User: The target is a response regulator receiver protein from Spongiibacteraceae, possibly just one domain of it, and the binder is a nanobody.

Target sequence: MTETRSPSFWIVDDSKADRIIFKETLSRLGTQLRLREIDDGEILLNELDHKKNGELPDVIFLDISMRRMNGKSALQFIREDKRYDHIYIVMQTVSYRERSECIALGADAFISKSTNFNSYLKKLAAVISDWREGA

Starting nanobody: EVQLVESGGGLVQAGGSLRLSCAASGFAVSTAVMDWYRQAPGKQRVVVASIVGSGPTPYSNSVKGRFTISRDNAKNTVYLQMNSLKPEDTAVYYCAALKIIRRLGGFIEYWGQGTQVTVSS

Predicted structure:
């Protein structure tokens, strides 16, 4: 097998604080990866549209509660476009009630945001492990 | 069927060592977050060590520097090496696995039956 490029993750969240927590959590996992930060759902869709297949992310972490475009709307647009079928999508929110809808829209995983750093760390690790085994 | 089977517990004098094993079946330990928990008499079950990806393994403050968690993917087994044991380490030790439920997007925890560790003074 030939070694491929480092994994490409996108974090899509309009909260700078939550993006910082996400980055700190990733650093604790020791994963070598390329990370792109996006703070708007429309920017996310626009960036996806302008990428070639080899430039698409492997995993998108998508916050639901964003001011300009709701993450569920962004998820729906992504999953209606076959170019993006291979992208592993993790939905994030403070509310647990939206999990079933997100899965029905085609999300691969759902993480409820938490003030408990260790719980978040373990859930993020489990999601990354699942993505790696499925890829 | 997923199973976790702990072994290696027993009675040991303070200052001694034990190595706990957790043999997994029904999934690969590399695909899960693997934890050791313990439950002391009359206390709640608490995490003592975790393997979270390829980075540093977190430990509770009470065991840091004394306990080492490790994983052997070929044997599908997780270990807890416990050194410099204290009477306060007396507990039932549980192996646990956290996995995603693919089609539901949620998480599931699998638990072993536990193994007793008793540290005498």
């Amino acid at each position: 097998m030939t070694e491929t490029r480092s994994p490409s993750f996108w974090i899509v969240d309009d909260s700078k604080a939550d993006r910082i927590i996400f980055k700190e959590t990733l650093s604790r996992l020791g994963t070598q990866l390329r990370l792109r930060e996006i703070d708007d759902g429309e920017i996310l869709l626009n960036e996806l549209d302008h990428k070639k297949n080899g430039e698409l992310p492997d995993v998108i972490f998508l916050d639901i509660s964003m001011r300009r475009m709701n993450g569920k709307s962004a998820l729906q647009f992504i999953r209606e476009d076959k170019r993006y079928d291979h992208i592993y999508i993790v939905m994030q929110t403070v509310s647990y009630r939206e999990r079933s809808e997100c899965i029905a829209l085609g999300a691969d995983a759902f993480i409820s945001k938490s003030t408990n750093f260790n719980s978040y760390l373990k859930k993020l690790a489990a999601v990354i492990s699942d993505w790696r085994e499925g890829a | 069927e997923v199973q976790l089977v702990e072994s290696g517990g027993g009675l040991v004098q303070a200052g001694g060592s034990l190595r706990l094993s957790c043999a997994a079946s029904g999934f690969a330990v590399s695909t899960a977050v693997m934890d050791w928990y313990r439950q002391a008499p009359g206390k709640q079950r608490v995490v003592v060590a975790s393997i979270v990806g390829s980075g540093p393994t977190p430990y509770s403050n009470s065991v840091k520097g004394r306990f080492t968690i490790s994983r052997d993917n070929a044997k599908n087994t997780v270990y807890l090496q416990m050194n410099s044991l204290k009477p306060e380490d007396t507990a039932v030790y549980y192996c646990a696995a956290l996995k995603i439920i693919r089609r539901l997007g949620g998480f599931i925890e699998y638990w072993g039956q536990g193994t007793q560790v008793t540290v005498s003074s």

Where does the nanobody sit?

Model: The site is mostly helical, centred on the target's stretch from N118 to G134, with L29 and the strand residues A109, F110 and I111 alongside. Numbering is sequential along each chain and follows no antibody scheme. The structures and binding effects are all computed rather than measured, so they may be mistaken.

The nanobody's CDR1 forms a salt bridge from D35 to target K122, and CDR2 rests against target L29. CDR3 spans the strand and helix, reaching target D130.

User: What does I100W in CDR3 do?

Model: It is predicted to improve binding greatly, and this candidate becomes the incumbent, the design on which further mutations are made. Isoleucine lies against target A109 and D130. Tryptophan keeps those contacts, reaches target I103, F110 and V127, and hydrogen-bonds to the backbone of D108. Its broad ring and polar NH probably suit this largely hydrophobic patch. Nearby, binder G105 trades its backbone hydrogen bond with target F110 for one with R99.

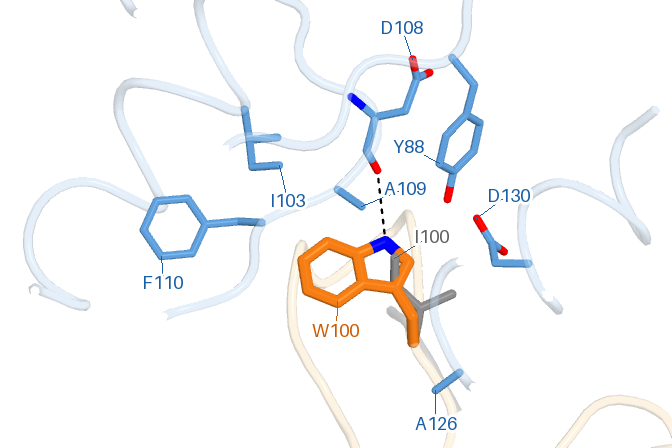
I100W among target I103, D108, A109, F110 and D130, with the old side chain gray, the new one orange and target residues blue. The close-ups each come from a single predicted structure, whose polar contacts are dashed; the text counts only contacts that most of the models share.

User: And S54N in CDR2?

Model: It is predicted to be neutral, so the incumbent stays. Serine hydrogen-bonds to the backbone of target L29, whereas asparagine only grazes target R132. Binder P56 gains contact with target L29, which may offset the loss.

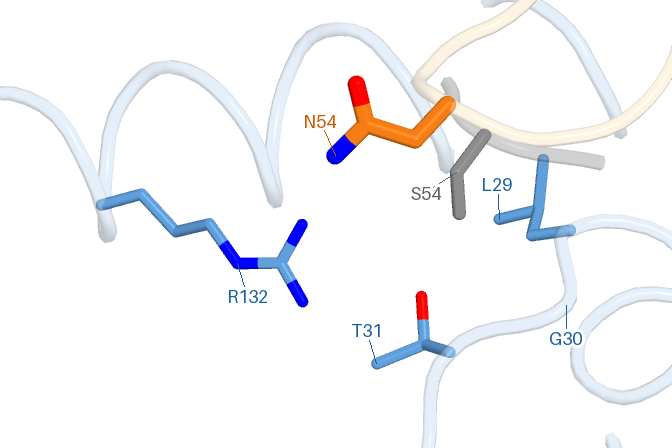
S54N near target L29, G30, T31 and R132.

User: How does P56K, in the same loop, fare?

Model: Predicted affinity decreases sharply. Proline rests on target R28, while lysine lies against L29 and G30. The backbone hydrogen bond between binder G55 and target L29 disappears, as does binder V52's contact with target L121. Proline's rigidity may hold this turn in shape, and a positive charge may be unwelcome near the target's arginine.

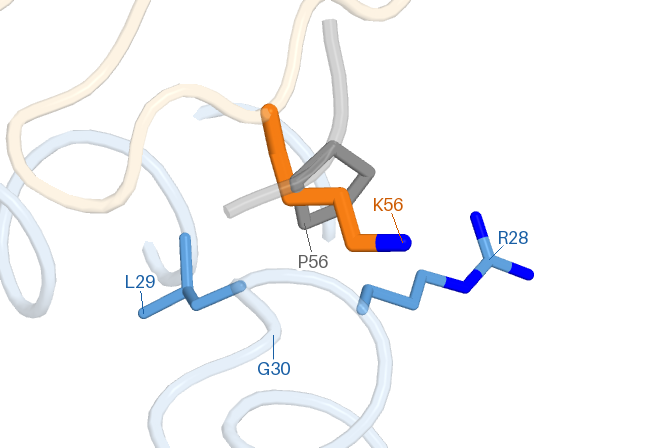
P56K beside target R28, L29 and G30, with the old binder laid onto the new pose.

User: What about R102E in CDR3?

Model: This candidate is far less likely to bind, by the model. Arginine lies along target D130, forming a salt bridge to its side chain and a hydrogen bond to its backbone. The glutamate variant has no reliably predicted placement, so its contacts are unknown. Losing arginine's interactions is a likely cause, perhaps compounded by repulsion between the acids.

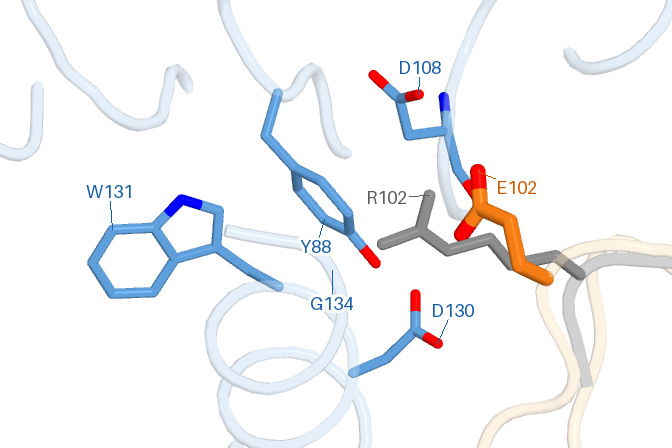
R102E laid onto the earlier design's pose, near target Y88, D108 and D130.

User: And R102G?

Model: It too is predicted to impair binding severely, and again the complex cannot be modelled with confidence. Glycine removes the salt bridge to target D130 without adding a negative charge. That suggests repulsion alone is not the explanation, and that the arginine itself matters.

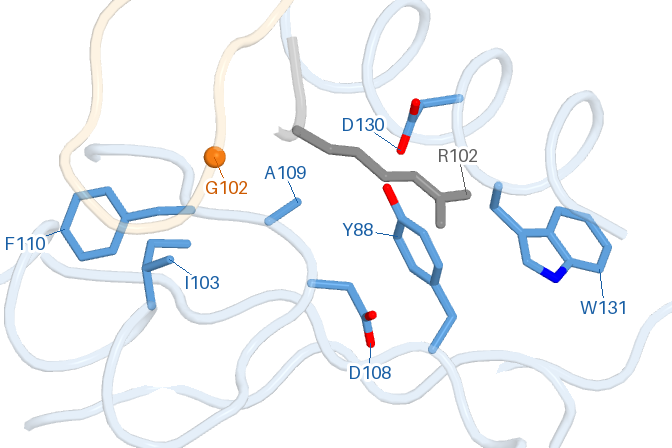
R102G laid onto the earlier design's pose, near target Y88, D130 and W131.

User: What happens with K99M, also in CDR3?

Model: It is predicted to be deleterious. Lysine forms a salt bridge with target E133, while methionine only brushes target A126. The side chains have similar reach, so the missing charge is the likely cost.

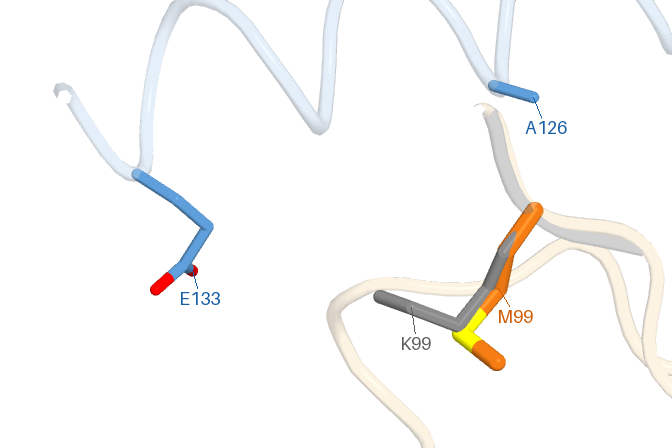
K99M with target A126 and E133.

User: How about G106Q, further along CDR3?

Model: Predicted affinity increases, and G106Q joins I100W in the incumbent. Glycine and glutamine both make only glancing contact with target Y96 and R99, so the contacts do not explain the gain. Replacing glycine might restrain the loop, but that is conjecture.

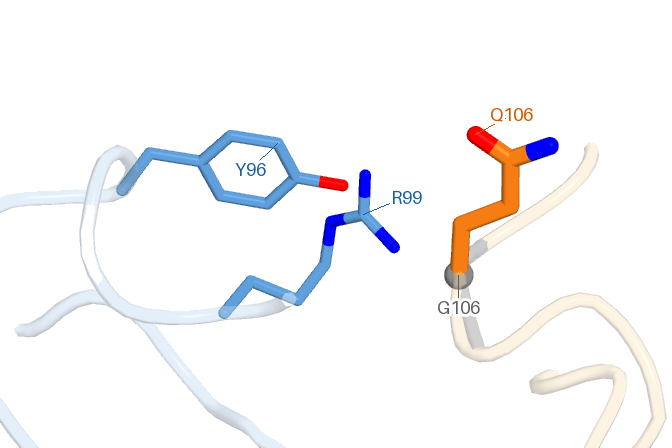
G106Q beside target Y96 and R99.

User: What does P58I in CDR2 do?

Model: It is predicted to stabilize the complex and is carried forward. Proline has no consistent contact with the target, but isoleucine reaches target N118. Binder V52 also settles against target A125, and binder S54 hydrogen-bonds to the backbone of target L29. The benefit may come from both the added packing and a better-seated loop.

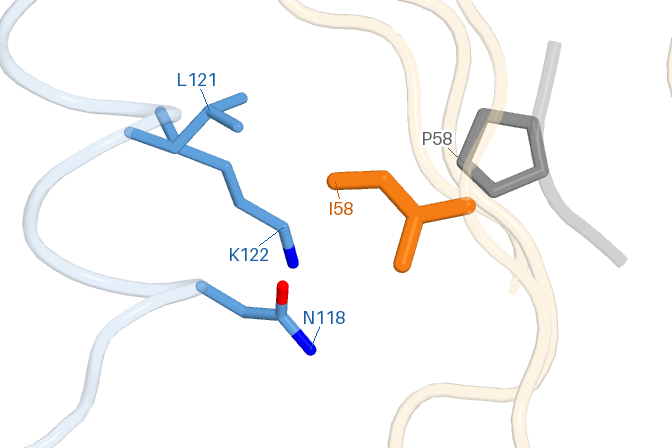
P58I near target N118, L121 and K122.

User: And Q106E, on that incumbent?

Model: Predicted affinity is essentially unchanged, and glutamine stays. In the incumbent it now rests against target R99, and glutamate does the same. Despite the opposite charges, no salt bridge appears, so placing an acid beside an arginine does not guarantee a gain.

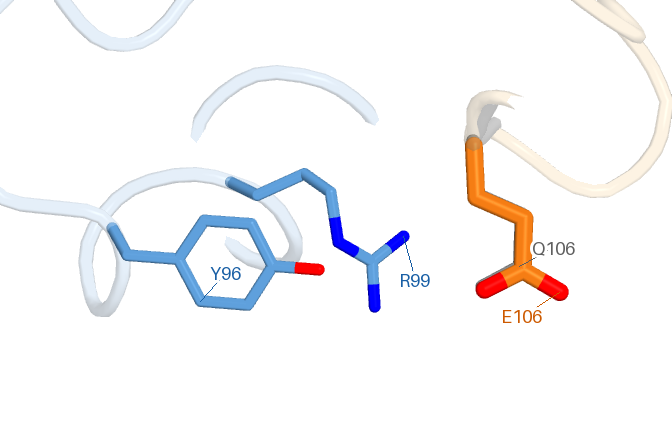
Q106E beside target Y96 and R99.

User: What about I58L?

Model: The swap is predicted to be neutral, so isoleucine remains. Leucine keeps the contact with target N118 and adds L121, while binder V52 shifts from target A125 to K122. Either branched hydrophobic side chain seems to serve here.

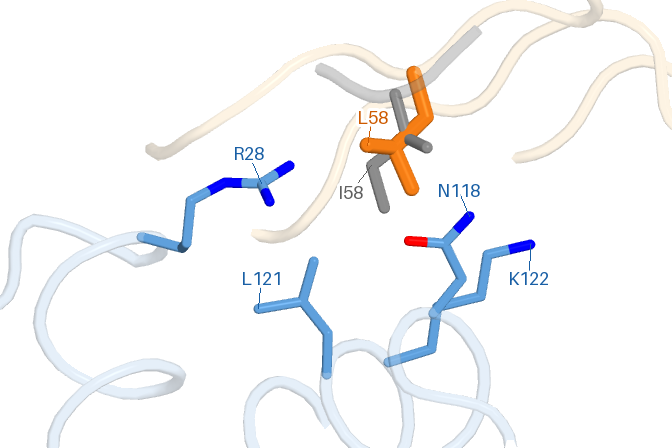
I58L with target R28, N118, L121 and K122.

User: How does G105E in CDR3 fare?

Model: It is predicted to destabilize the complex. The backbone hydrogen bond to target R99 survives, and glutamate adds contact with target I103. However, binder W100 loses its own contact with that isoleucine, and binder R102 loses both its contact with target Y88 and its hydrogen bond to the D130 backbone. The added side chain may crowd more useful neighbours out of position.

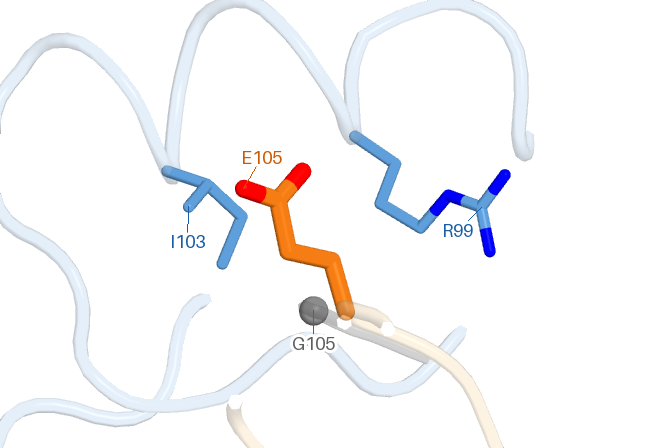
G105E next to target R99 and I103.

User: What happens with S54F?

Model: Predicted affinity decreases. Phenylalanine gives up serine's hydrogen bond to the target L29 backbone and spreads over L29, T31, A125, I128 and R132. Elsewhere, binder I58 leaves target N118, binder Q106 leaves target R99, and binder R102 loses its hydrogen bond to the target D130 backbone. The bulky ring may shift the nanobody, gaining local packing at the expense of the wider fit.

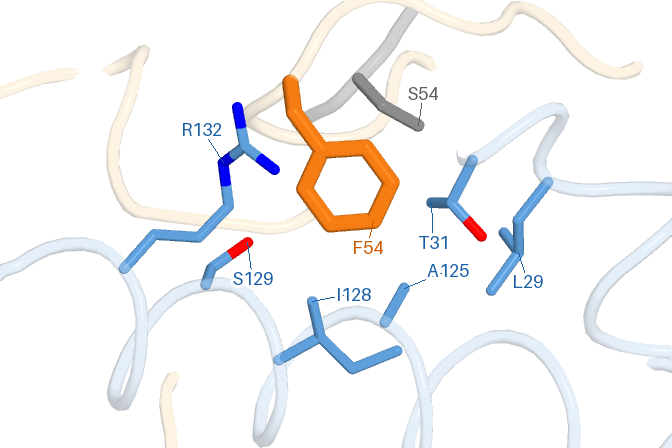
S54F among target L29, T31, A125, I128 and R132.

User: And V33Y in CDR1?

Model: By the model, this candidate is less likely to bind. Valine sits against target K122, and tyrosine extends to L121 and A125 as well. The hydrogen bond to target K122 passes from binder S50 to Y37, binder T31 moves from target E133 to S129, and binder V52 loses target A125. The ring probably disturbs an arrangement that fits the smaller valine.

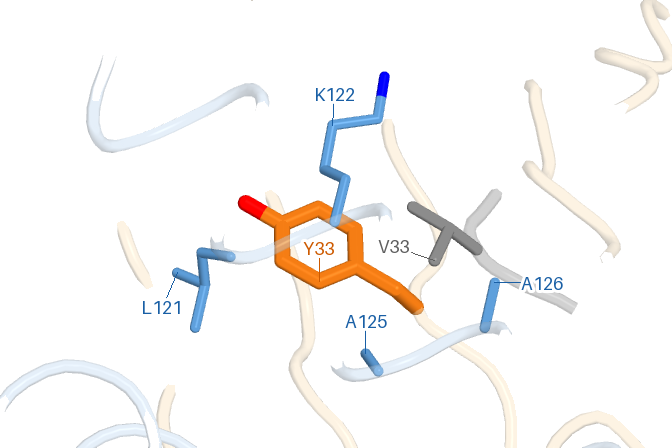
V33Y against target L121, K122, A125 and A126.

User: What does L98D in CDR3 do?

Model: It is predicted to be strongly deleterious. Leucine lies against target K122, and the aspartate variant yields no trustworthy bound structure. An acid might seem a natural partner for lysine, but binder D35 already fills that role. Leucine probably covers the lysine's hydrocarbon stem, where a short charged group would be costly to bury.

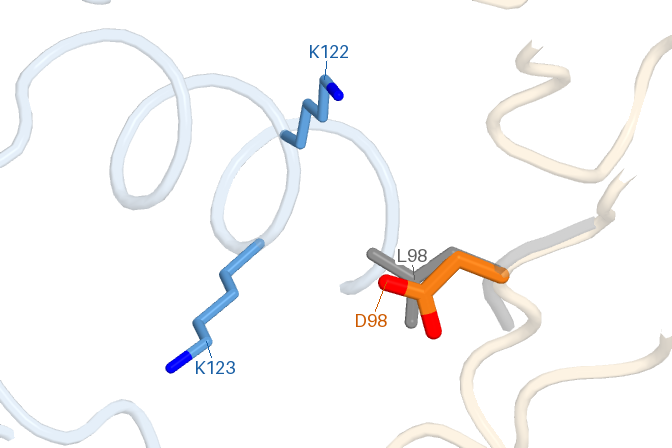
L98D laid onto the earlier design's pose, beside target K122 and K123.

User: How about I108V in the nanobody's CDR3?

Model: It is predicted to leave binding about the same, and the incumbent stands. Neither isoleucine nor valine keeps any lasting contact with the target, which probably explains why this small trim is tolerated.

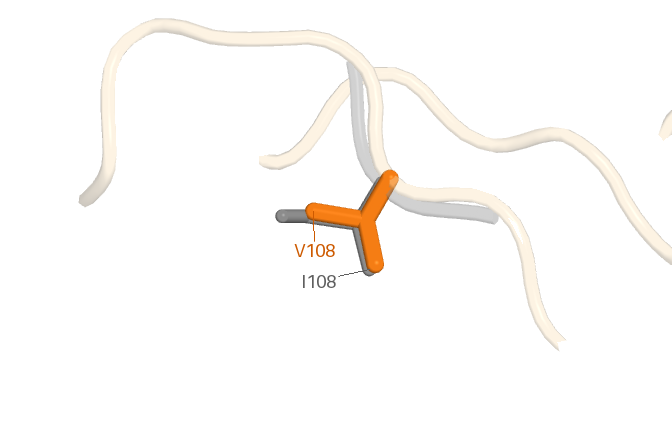
I108V, with no target residue close enough to be drawn.

User: And K99T?

Model: It is predicted to impair binding greatly. The salt bridge to target E133 goes, and threonine scarcely reaches target A126. Binder S54 also loses its hydrogen bond to target L29, and binder R102 its contact with target Y88, although binder L98 and F107 gain some packing. Both methionine and threonine point to a need for the charge, and the wider rearrangement may explain threonine's larger penalty.

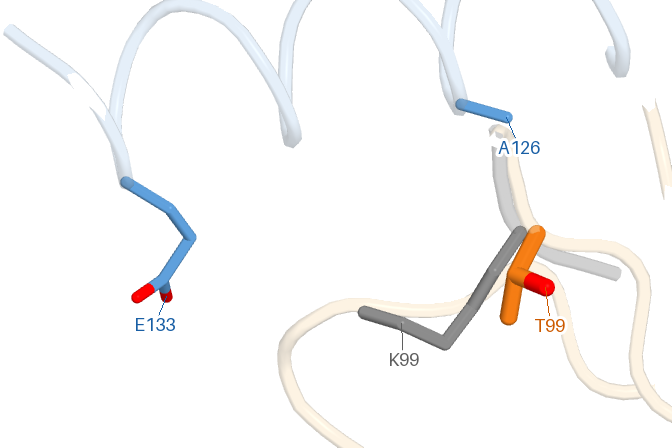
K99T with target A126 and E133.

User: What about S50N in CDR2?

Model: This mutation is predicted to destabilize the complex. Serine hydrogen-bonds to target K122, which asparagine hardly touches. Binder Y37 picks up a hydrogen bond to that lysine, but binder S54 loses its bond to target L29 and binder I58 comes away from target N118. The compact hydroxyl seems to fit here better than the longer amide.

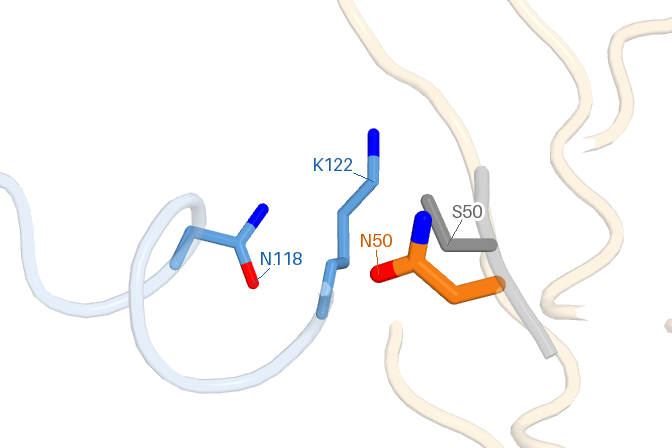
S50N near target N118 and K122.

User: How does S54D fare?

Model: It is predicted to be neutral, so serine is retained. Aspartate exchanges the hydrogen bond to the target L29 backbone for a salt bridge with target R132, apparently an even trade. Taken with asparagine and phenylalanine, this suggests the position accepts small polar side chains more readily than a bulky ring.

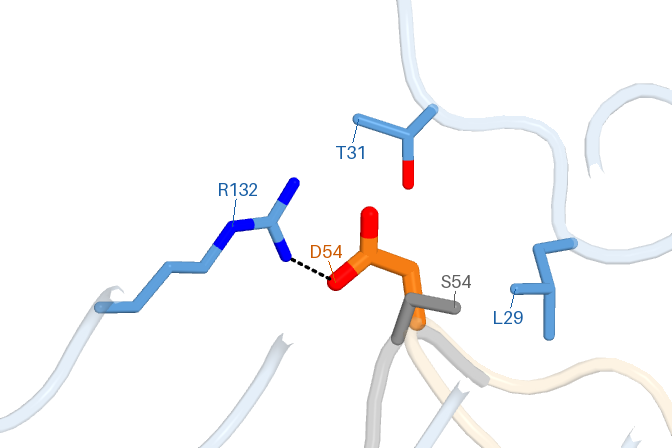
S54D near target L29, T31 and R132.

User: Which candidate is best overall?

Model: The one carrying P58I/I100W/G106Q, whose predicted affinity is far higher than the starting nanobody's and whose interface is modelled with confidence.

Final sequence: EVQLVESGGGLVQAGGSLRLSCAASGFAVSTAVMDWYRQAPGKQRVVVASIVGSGPTIYSNSVKGRFTISRDNAKNTVYLQMNSLKPEDTAVYYCAALKWIRRLGQFIEYWGQGTQVTVSS

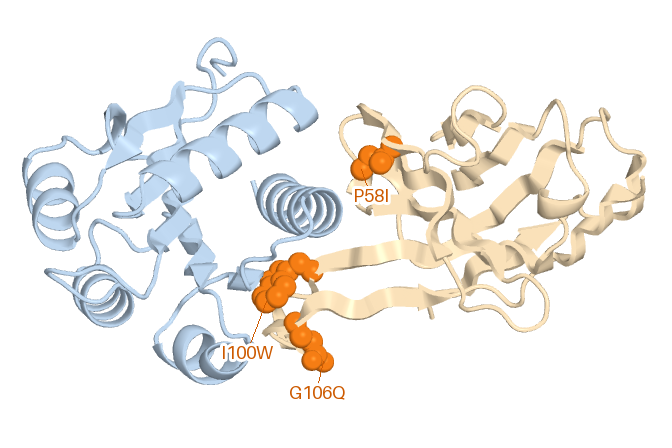
The whole final complex, with the target pale blue, the binder pale orange and the side chains of P58I/I100W/G106Q as orange spheres.

User: What does this target want from a binder?

Model: The predictions favor a CDR3 that combines hydrophobic packing with well-placed positive charge. Binder W100 supplies a large aromatic ring for the patch around target I103, F110 and V127, while binder K99 and R102 pair with target E133 and D130. Binder F107 also covers the helix, though no candidate tests it.

Around target K122, they favor hydrophobic leucine at binder position 98, compact valine at 33 and serine's hydroxyl at 50, alongside the untested salt bridge from binder D35. Elsewhere on the binder, they favor isoleucine or leucine at 58, glutamine or glutamate at 106, and a small polar residue at 54.

They argue against removing the positive charge at binder 99 or 102, putting an acid at 98 or in place of G105, exchanging P56 for lysine, or adding aromatic bulk at 33 or 54. Extra local contact is no assurance of better predicted binding when it displaces interactions elsewhere.